The target is a HEPN domain-containing protein from Thermoprotei.

Target sequence: MGYEAWIKKALRYRDYAREDLINNRYDSAAFFAQQSVEFLLKGVLIKLTGSRPLTHSLSELLALLAKVLGVSVPEEAMRCAEALESHYIQARYPDARLNEYRKWEGEEAVKCMEALWEYVRQVAGGVA

Starting minibinder sequence: SKPARFIAKLKDRESKKKVTRFYIDAYKRRRAALIASGDKSKAGRAAMINIETTLREFRAMLAALQ

The predicted pose of the binder on its target:
């Protein structure tokens, strides 16, 4: 099971994030937005390097991808990665957060997911 | 460490060197930020030990690849 399985899961999780946002499940939308991008970046890095990164940090994965490709990361893309990566913990574990996810948080998470998917398409489109 | 395991399975020696240097630079930035924060708590001291231990690992890995 190579990089293709990671891309397939990334696509599925992107669909879940979009669906959950539409259905007002903002914590789930944020969680799957983070998961979609993590799996996308890992799949692309497996294809490019032959090795699977083990971190859950989107900012680390994004910086690593850019380093491998010899390209820069736009400031907005890095801000999106930083914003999304918190959802790995905050949306997954019930005790990580005292307040419920609000609509704007779900919307921002999906917006960042879409922006990061577009960046990856631009710099590594032949892989995704 | 997680980065070291990733590096170990990379396709070739030049990729291993490039990624090891990437992580050295990243951890040096973390060290600088921690120093700048002035954090003297137990958690801050533990973080510094972890950063320094990890940097020693990466530097040794890079030296072995030269």
């Amino acid at each position: 099971m190579g990089y293709e399985a990671w891309i397939k899961k990334a696509l599925r999780y992107r669909d879940y994030a979009r669906e959950d946002l539409i259905n007002n499940r903002y914590d789930s939308a944020a969680f799957f937005a983070q998961q979609s991008v993590e799996f996308l970046l890992k799949g692309v890095l497996i294809k490019l390097t032959g090795s699977r990164p083990l971190t859950h940090s989107l900012s680390e994965l994004l910086a690593l991808l850019a380093k491998v490709l010899g390209v820069s990361v736009p400031e907005e893309a890095m801000r999106c990665a930083e914003a999304l990566e918190s959802h790995y913990i905050q949306a997954r574990y019930p005790d990580a957060r005292l307040n419920e996810y609000r609509k704007w948080e779900g919307e921002e998470a999906v917006k960042c997911m879409e922006a990061l998917w577009e960046y990856v398409r631009q710099v590594a489109g032949g892989v995704a | 460490s997680k980065p070291a395991r990733f590096i170990a399975k990379l396709k070739d020696r030049e990729s291993k060197k490039k990624v090891t240097r990437f992580y050295i630079d990243a951890y040096k930035r973390r060290r600088a930020a921690l120093i700048a924060s002035g954090d003297k708590s137990k958690a801050g001291r533990a973080a510094m030990i972890n950063i320094e231990t990890t940097l020693r690992e990466f530097r040794a890995m890079l030296a072995a690849l030269q």

All structures and binding changes described here are computed predictions, not experimental observations.

## Candidate 1: Lys2

The first mutation puts tyrosine in place of Lys2, which sits in the binder's first helix and rests against target Leu54. In the prediction, it hurts binding badly. No reliable bound arrangement emerges, so contacts cannot explain the loss. The starting design remains the current lead.

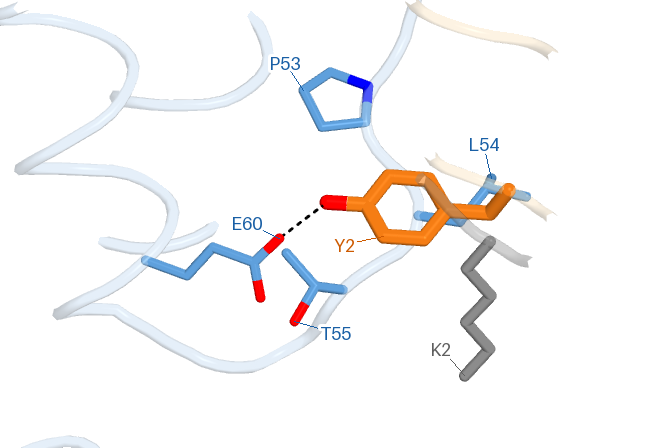
Tyrosine (orange) in place of binder Lys2 (gray), with target Pro53, Leu54, Thr55 and Glu60 in blue. Dashes in these pictures mark polar contacts in a single prediction; the description keeps to bonds found in a majority of the models.

## Candidate 2: Ala26

Leucine goes in place of Ala26, a residue of the binder's second helix with no consistent target contact. This variant is predicted to be a better binder than the current lead, and replaces it. Leu26 lies against target Glu60, so the longer side chain probably fills space that alanine leaves open.

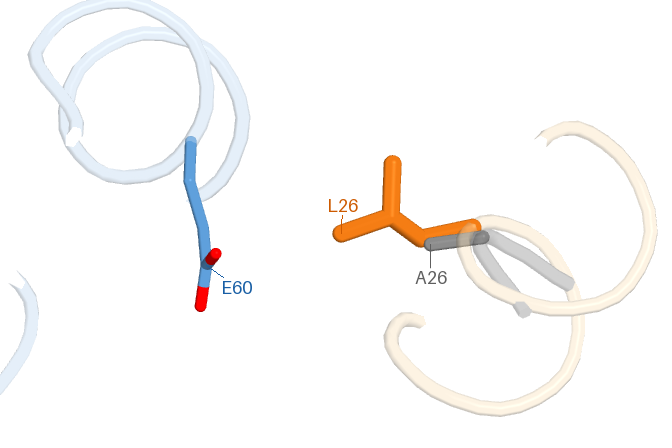
Leucine in place of binder Ala26, beside target Glu60.

## Candidate 3: Phe22

This candidate has leucine in place of Phe22, whose ring extends from the second helix onto target Ala63, Leu64 and Lys67. The takeaway is that modelled binding deteriorates sharply, and Phe22 stays. The variant cannot be placed with confidence. Leucine is also hydrophobic, but may be too small to cover this stretch of target helix.

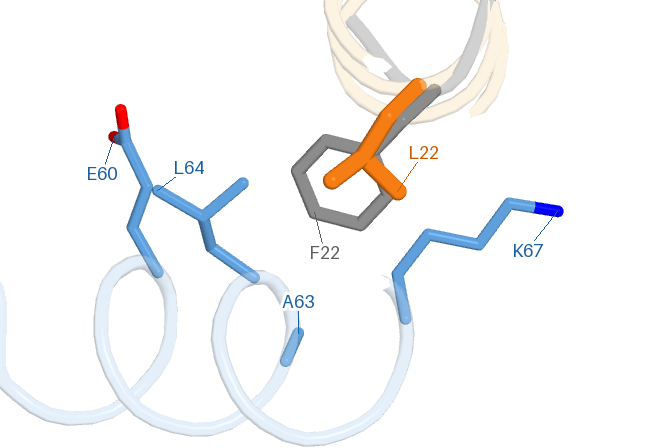
Leucine in place of binder Phe22, overlaid on the earlier pose with target Glu60, Ala63, Leu64 and Lys67.

## Candidate 4: Pro3

The mutation is tyrosine in place of Pro3, a first-helix residue that only grazes target Glu60. The variant is expected to bind far more weakly than the current lead and is dropped. Its position on the target is uncertain. The ring may not fit, or proline may help shape the start of the helix.

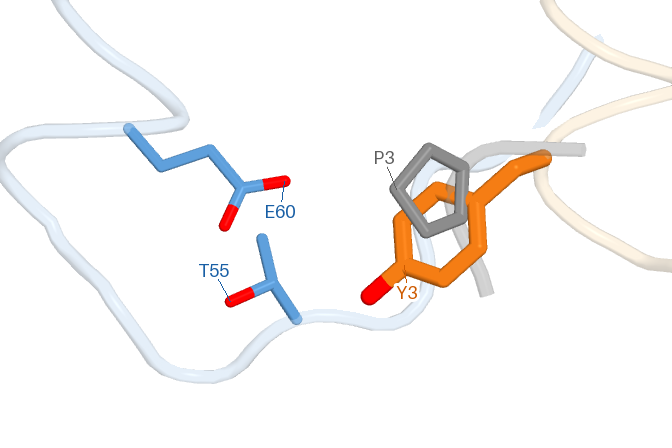
Tyrosine in place of binder Pro3, with target Thr55 and Glu60.

## Candidate 5: Leu10

Isoleucine goes in place of Leu10, which touches target Thr49 from the loop after the binder's first helix. This sequence is predicted to bind more tightly and becomes the current lead. Ile10 still touches Thr49, while binder Lys18 loses a hydrogen bond to the backbone of target Lys67. The contacts do not explain the gain, though isoleucine's branching may suit the loop.

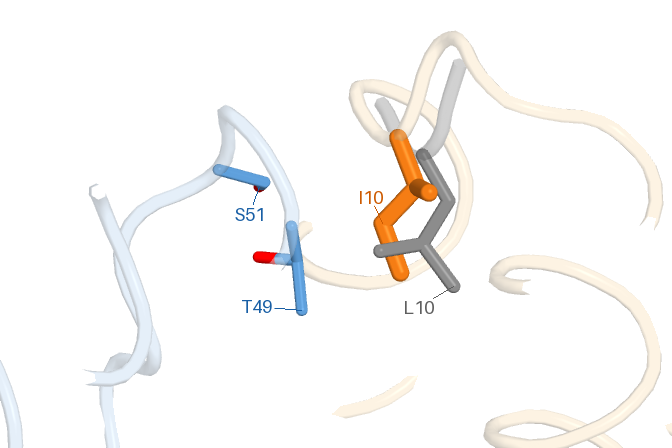
Isoleucine in place of binder Leu10, with target Thr49 and Ser51.

## Candidate 6: Ile10

Next comes asparagine in place of Ile10, the loop residue lying against target Thr49. The mutation severely hurts computed binding, so isoleucine is kept. No dependable complex is predicted. A polar amide is probably a poor substitute for a hydrocarbon side chain that can pack against threonine's methyl group.

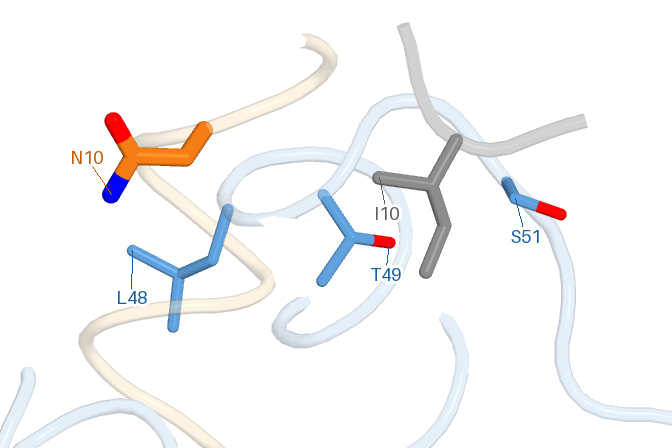
Asparagine in place of binder Ile10, overlaid on the earlier pose with target Leu48, Thr49 and Ser51.

## Candidate 7: Phe6 and Lys18

This candidate combines threonine in place of Phe6 with tryptophan in place of Lys18. In the first helix, Phe6 contacts target Ser51, Arg52, Pro53 and Leu64, and its backbone hydrogen-bonds to Ser51. In the second, Lys18 lies along target Lys67 and Val68 and hydrogen-bonds to the Val68 backbone.

The variant is modelled as a far worse binder than the current lead, and neither mutation is kept. It has no convincing docked position. Losing the broad phenyl contact and adding a bulky indole are both plausible causes, which this pair alone cannot separate.

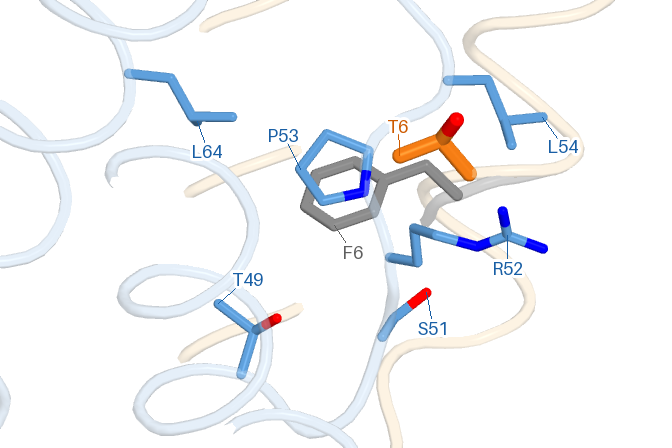
Threonine in place of binder Phe6, overlaid on the earlier pose with target residues including Ser51, Arg52, Pro53 and Leu64.

## Candidate 8: Arg30

Leucine goes in place of Arg30, which forms a salt bridge from the second helix to target Glu60. Predicted binding deteriorates greatly, and arginine stays. Leu30 makes no lasting contact with the target, presumably because it has neither the reach nor the positive charge to engage the carboxylate.

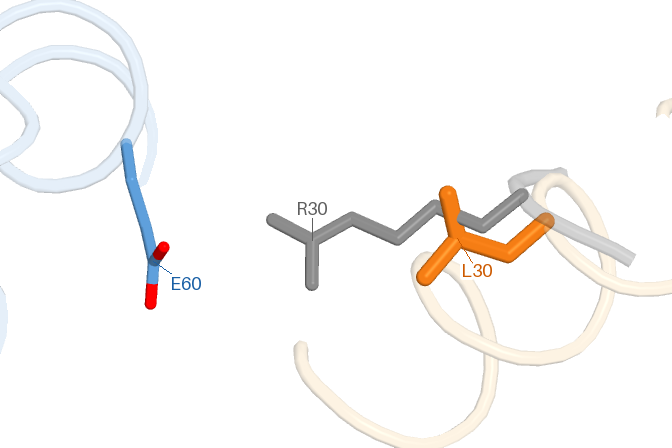
Leucine in place of binder Arg30, with target Glu60.

## Candidate 9: Lys18

Here tryptophan in place of Lys18 stands alone, changing the residue that meets target Lys67 and Val68. The variant is expected to show much weaker binding than the current lead and is set aside. Its bound geometry is unresolved, but a rigid indole probably cannot mimic lysine's slender chain and flexible hydrogen-bonding tip. This mutation could account for candidate 7 by itself, leaving the effect of threonine at binder position 6 unknown.

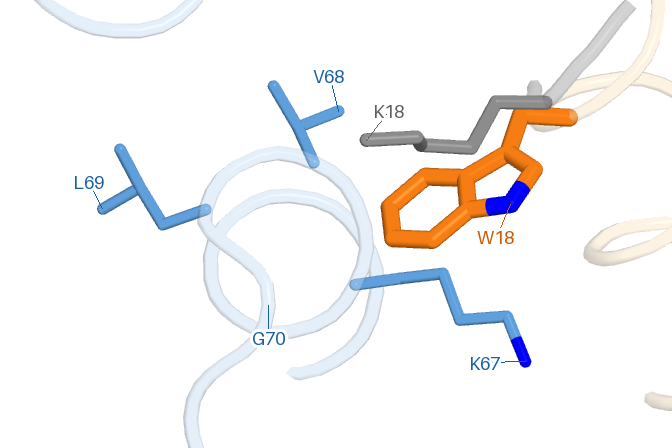
Tryptophan in place of binder Lys18, with target Lys67, Val68, Leu69 and Gly70.

## Candidate 10: Lys9

Glycine goes in place of Lys9, which brushes target Gly50 and Ser51 from the end of the first helix. The sequence is predicted to bind about as tightly as before, and the current lead keeps lysine. Gly9 makes the same faint contacts, suggesting that the lysine side chain contributes little.

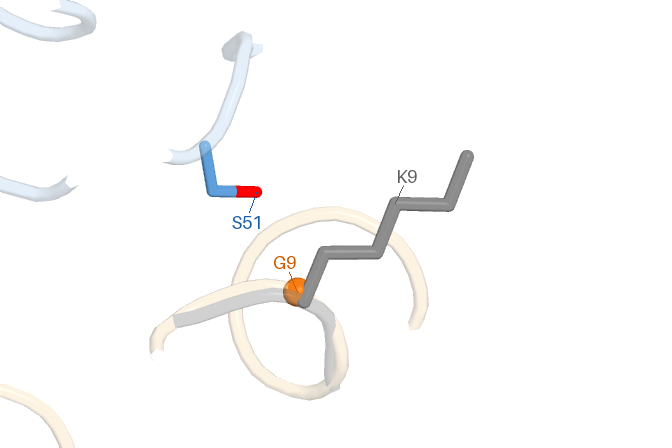
Glycine in place of binder Lys9, near target Ser51.

## Candidate 11: Lys9 again

This time the mutation is threonine in place of Lys9, at the same light contact with target Gly50 and Ser51. It hurts modelled binding and is not adopted. Thr9 hydrogen-bonds to Ser51 through both backbone and side chain, and the backbone of binder Ile10 bonds to it too, but binder Phe6 loses its own backbone bond to that serine. The added bonds may come at the cost of a better seating for Phe6.

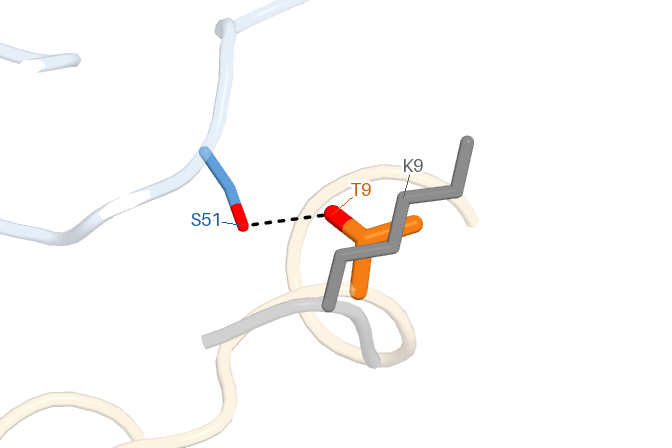
Threonine in place of binder Lys9, near target Ser51.

## Candidate 12: Phe6 and Phe22

Glutamate in place of Phe6 comes with arginine in place of Phe22. The first ring covers the target loop from Ser51 to Pro53, the second covers target Ala63 and Lys67, and both touch target Leu64. Computed binding deteriorates steeply, so both rings stay. The binder adopts a different pose, in which neither new residue holds a target contact. Charged groups likely suit this packing surface poorly, though the loss cannot be assigned to either one.

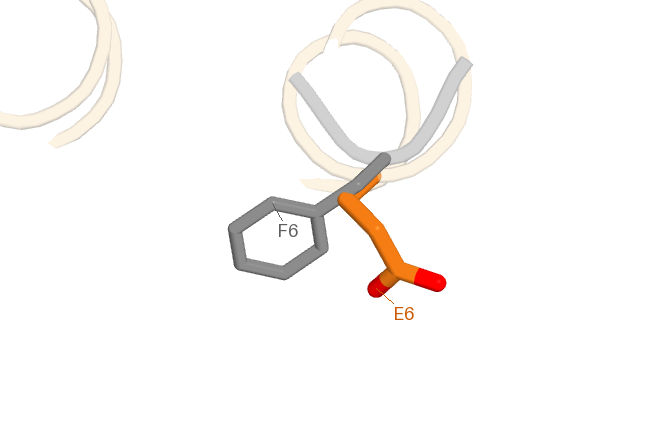
Glutamate in place of binder Phe6, with the old binder overlaid on the new pose and no target residue near enough to draw.

## Candidate 13: Arg5

Phenylalanine goes in place of Arg5, which leans on target Leu54 from the first helix. The variant is expected to bind on par with the current lead, which retains arginine. Phe5 only skims target Ser51 and Leu54, so close packing at this position appears dispensable.

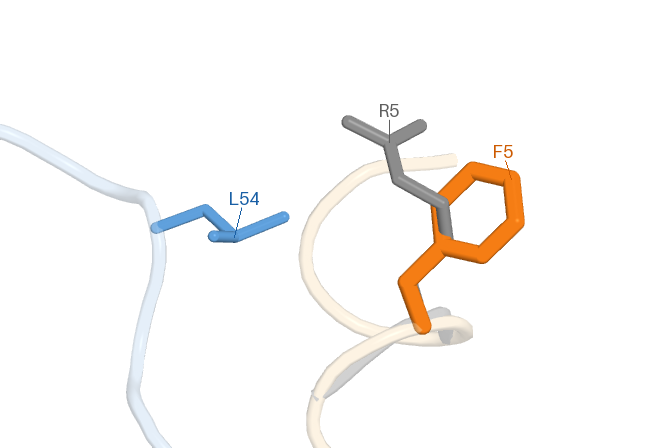
Phenylalanine in place of binder Arg5, with target Leu54.

## Candidate 14: Leu26

The mutation is glycine in place of Leu26, the second-helix residue resting on target Glu60. This sequence is predicted to bind more loosely, and leucine stays. Gly26 has no stable target contact. Binder Arg30 also loses its salt bridge to Glu60 and binder Lys18 its packing against target Lys67, although binder Lys11 gains a backbone-to-backbone hydrogen bond with target Thr49. Glycine may both remove packing and loosen the helix.

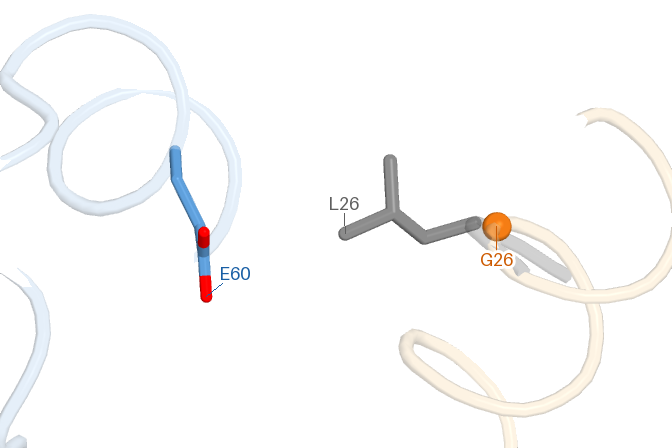
Glycine in place of binder Leu26, with target Glu60.

## Candidate 15: Lys11 and Ser15

This candidate pairs proline in place of Lys11 with leucine in place of Ser15. Lys11, in the binder's loop, scarcely reaches target Thr49, and Ser15, in the second helix, has no regular target contact. The variant is a better predicted binder than the current lead, and both mutations carry forward.

Pro11 sits against target Gly50, and Leu15 spans target Thr49 and Val68. Binder Phe6 now reaches Thr49 too, and binder Lys18 regains its hydrogen bond to the backbone of target Lys67. Added nonpolar packing and a stiffer loop may both help, but neither mutation is tested alone.

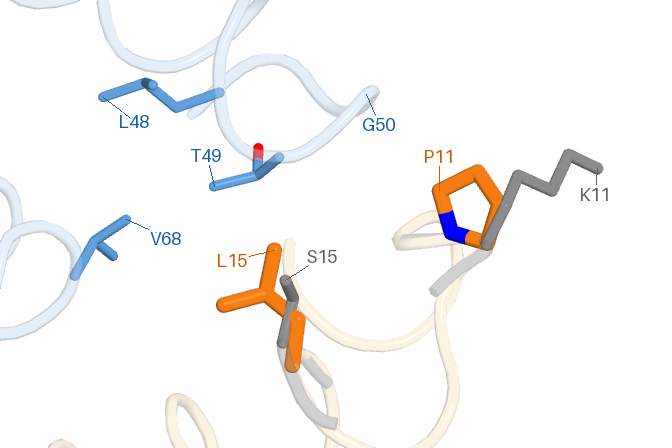
Leucine in place of binder Ser15 and proline in place of binder Lys11, with target Leu48, Thr49, Gly50 and Val68.

## Candidate 16: Ile10 and Tyr23

Glutamine in place of Ile10 comes with lysine in place of Tyr23. Ile10 touches target Thr49 from the loop, while Tyr23, in the second helix, lies against target Glu60 and hydrogen-bonds to it. The pair greatly hurts predicted binding, and the current lead stands. No trustworthy pose is available to show why. A polar residue at position 10 echoes candidate 6, but losing the tyrosine may matter too, even though lysine's charge complements glutamate.

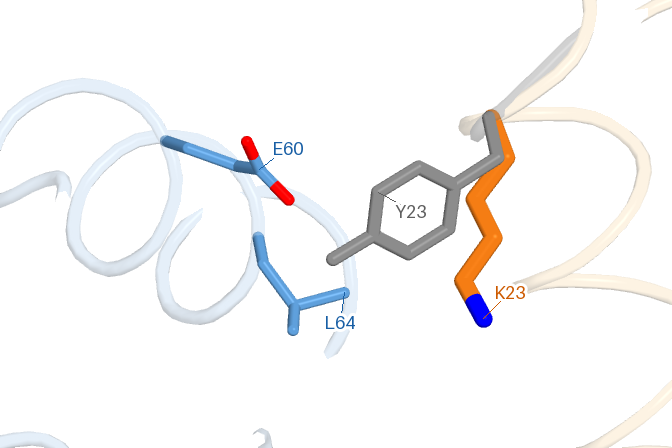
Lysine in place of binder Tyr23, overlaid on the earlier pose with target Glu60 and Leu64.

## What the predictions favor

The best design is candidate 15, which carries Ile10, Pro11, Leu15 and Leu26. It is predicted to bind far better than the start, with a confidently modelled interface.

Final sequence: SKPARFIAKIPDRELKKKVTRFYIDLYKRRRAALIASGDKSKAGRAAMINIETTLREFRAMLAALQ

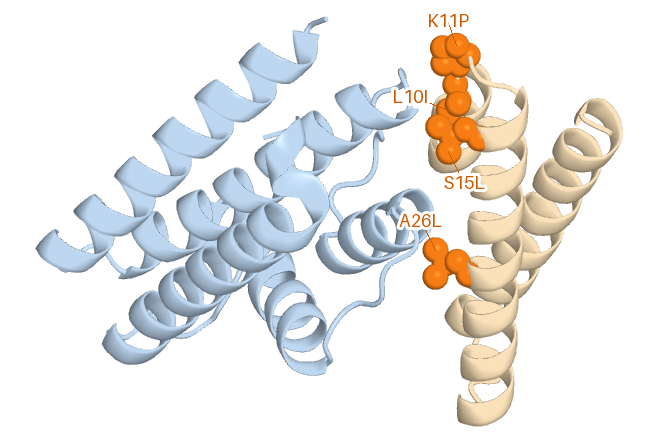
The final complex, with the target in pale blue, the binder in pale orange and side chains that differ from the start as orange spheres.

The predictions favor a hydrophobic center on target Leu64, formed by binder Phe6, Val19 and Phe22. Position 22 prefers the aromatic ring to leucine. The case for Phe6 rests on its contacts and on paired mutations, and Val19 is untested. Around target Thr49, Gly50 and Val68, the favored binder residues are also nonpolar: isoleucine at 10, and proline at 11 together with leucine at 15.

Target Glu60 is best met by a long, positive side chain at binder position 30 and leucine at 26, alongside the hydrogen-bonding Tyr23, which is never varied alone. Binder Lys2, Pro3 and Lys18 are each strongly favored over the bulky aromatic tried there, whereas position 5 tolerates phenylalanine and position 9 tolerates glycine.

The predictions argue against a polar amide at binder position 10, charges at 6 and 22 together, glycine at 26 and loss of the salt bridge from 30. They also disfavor threonine at 9, despite its extra hydrogen bonds to target Ser51.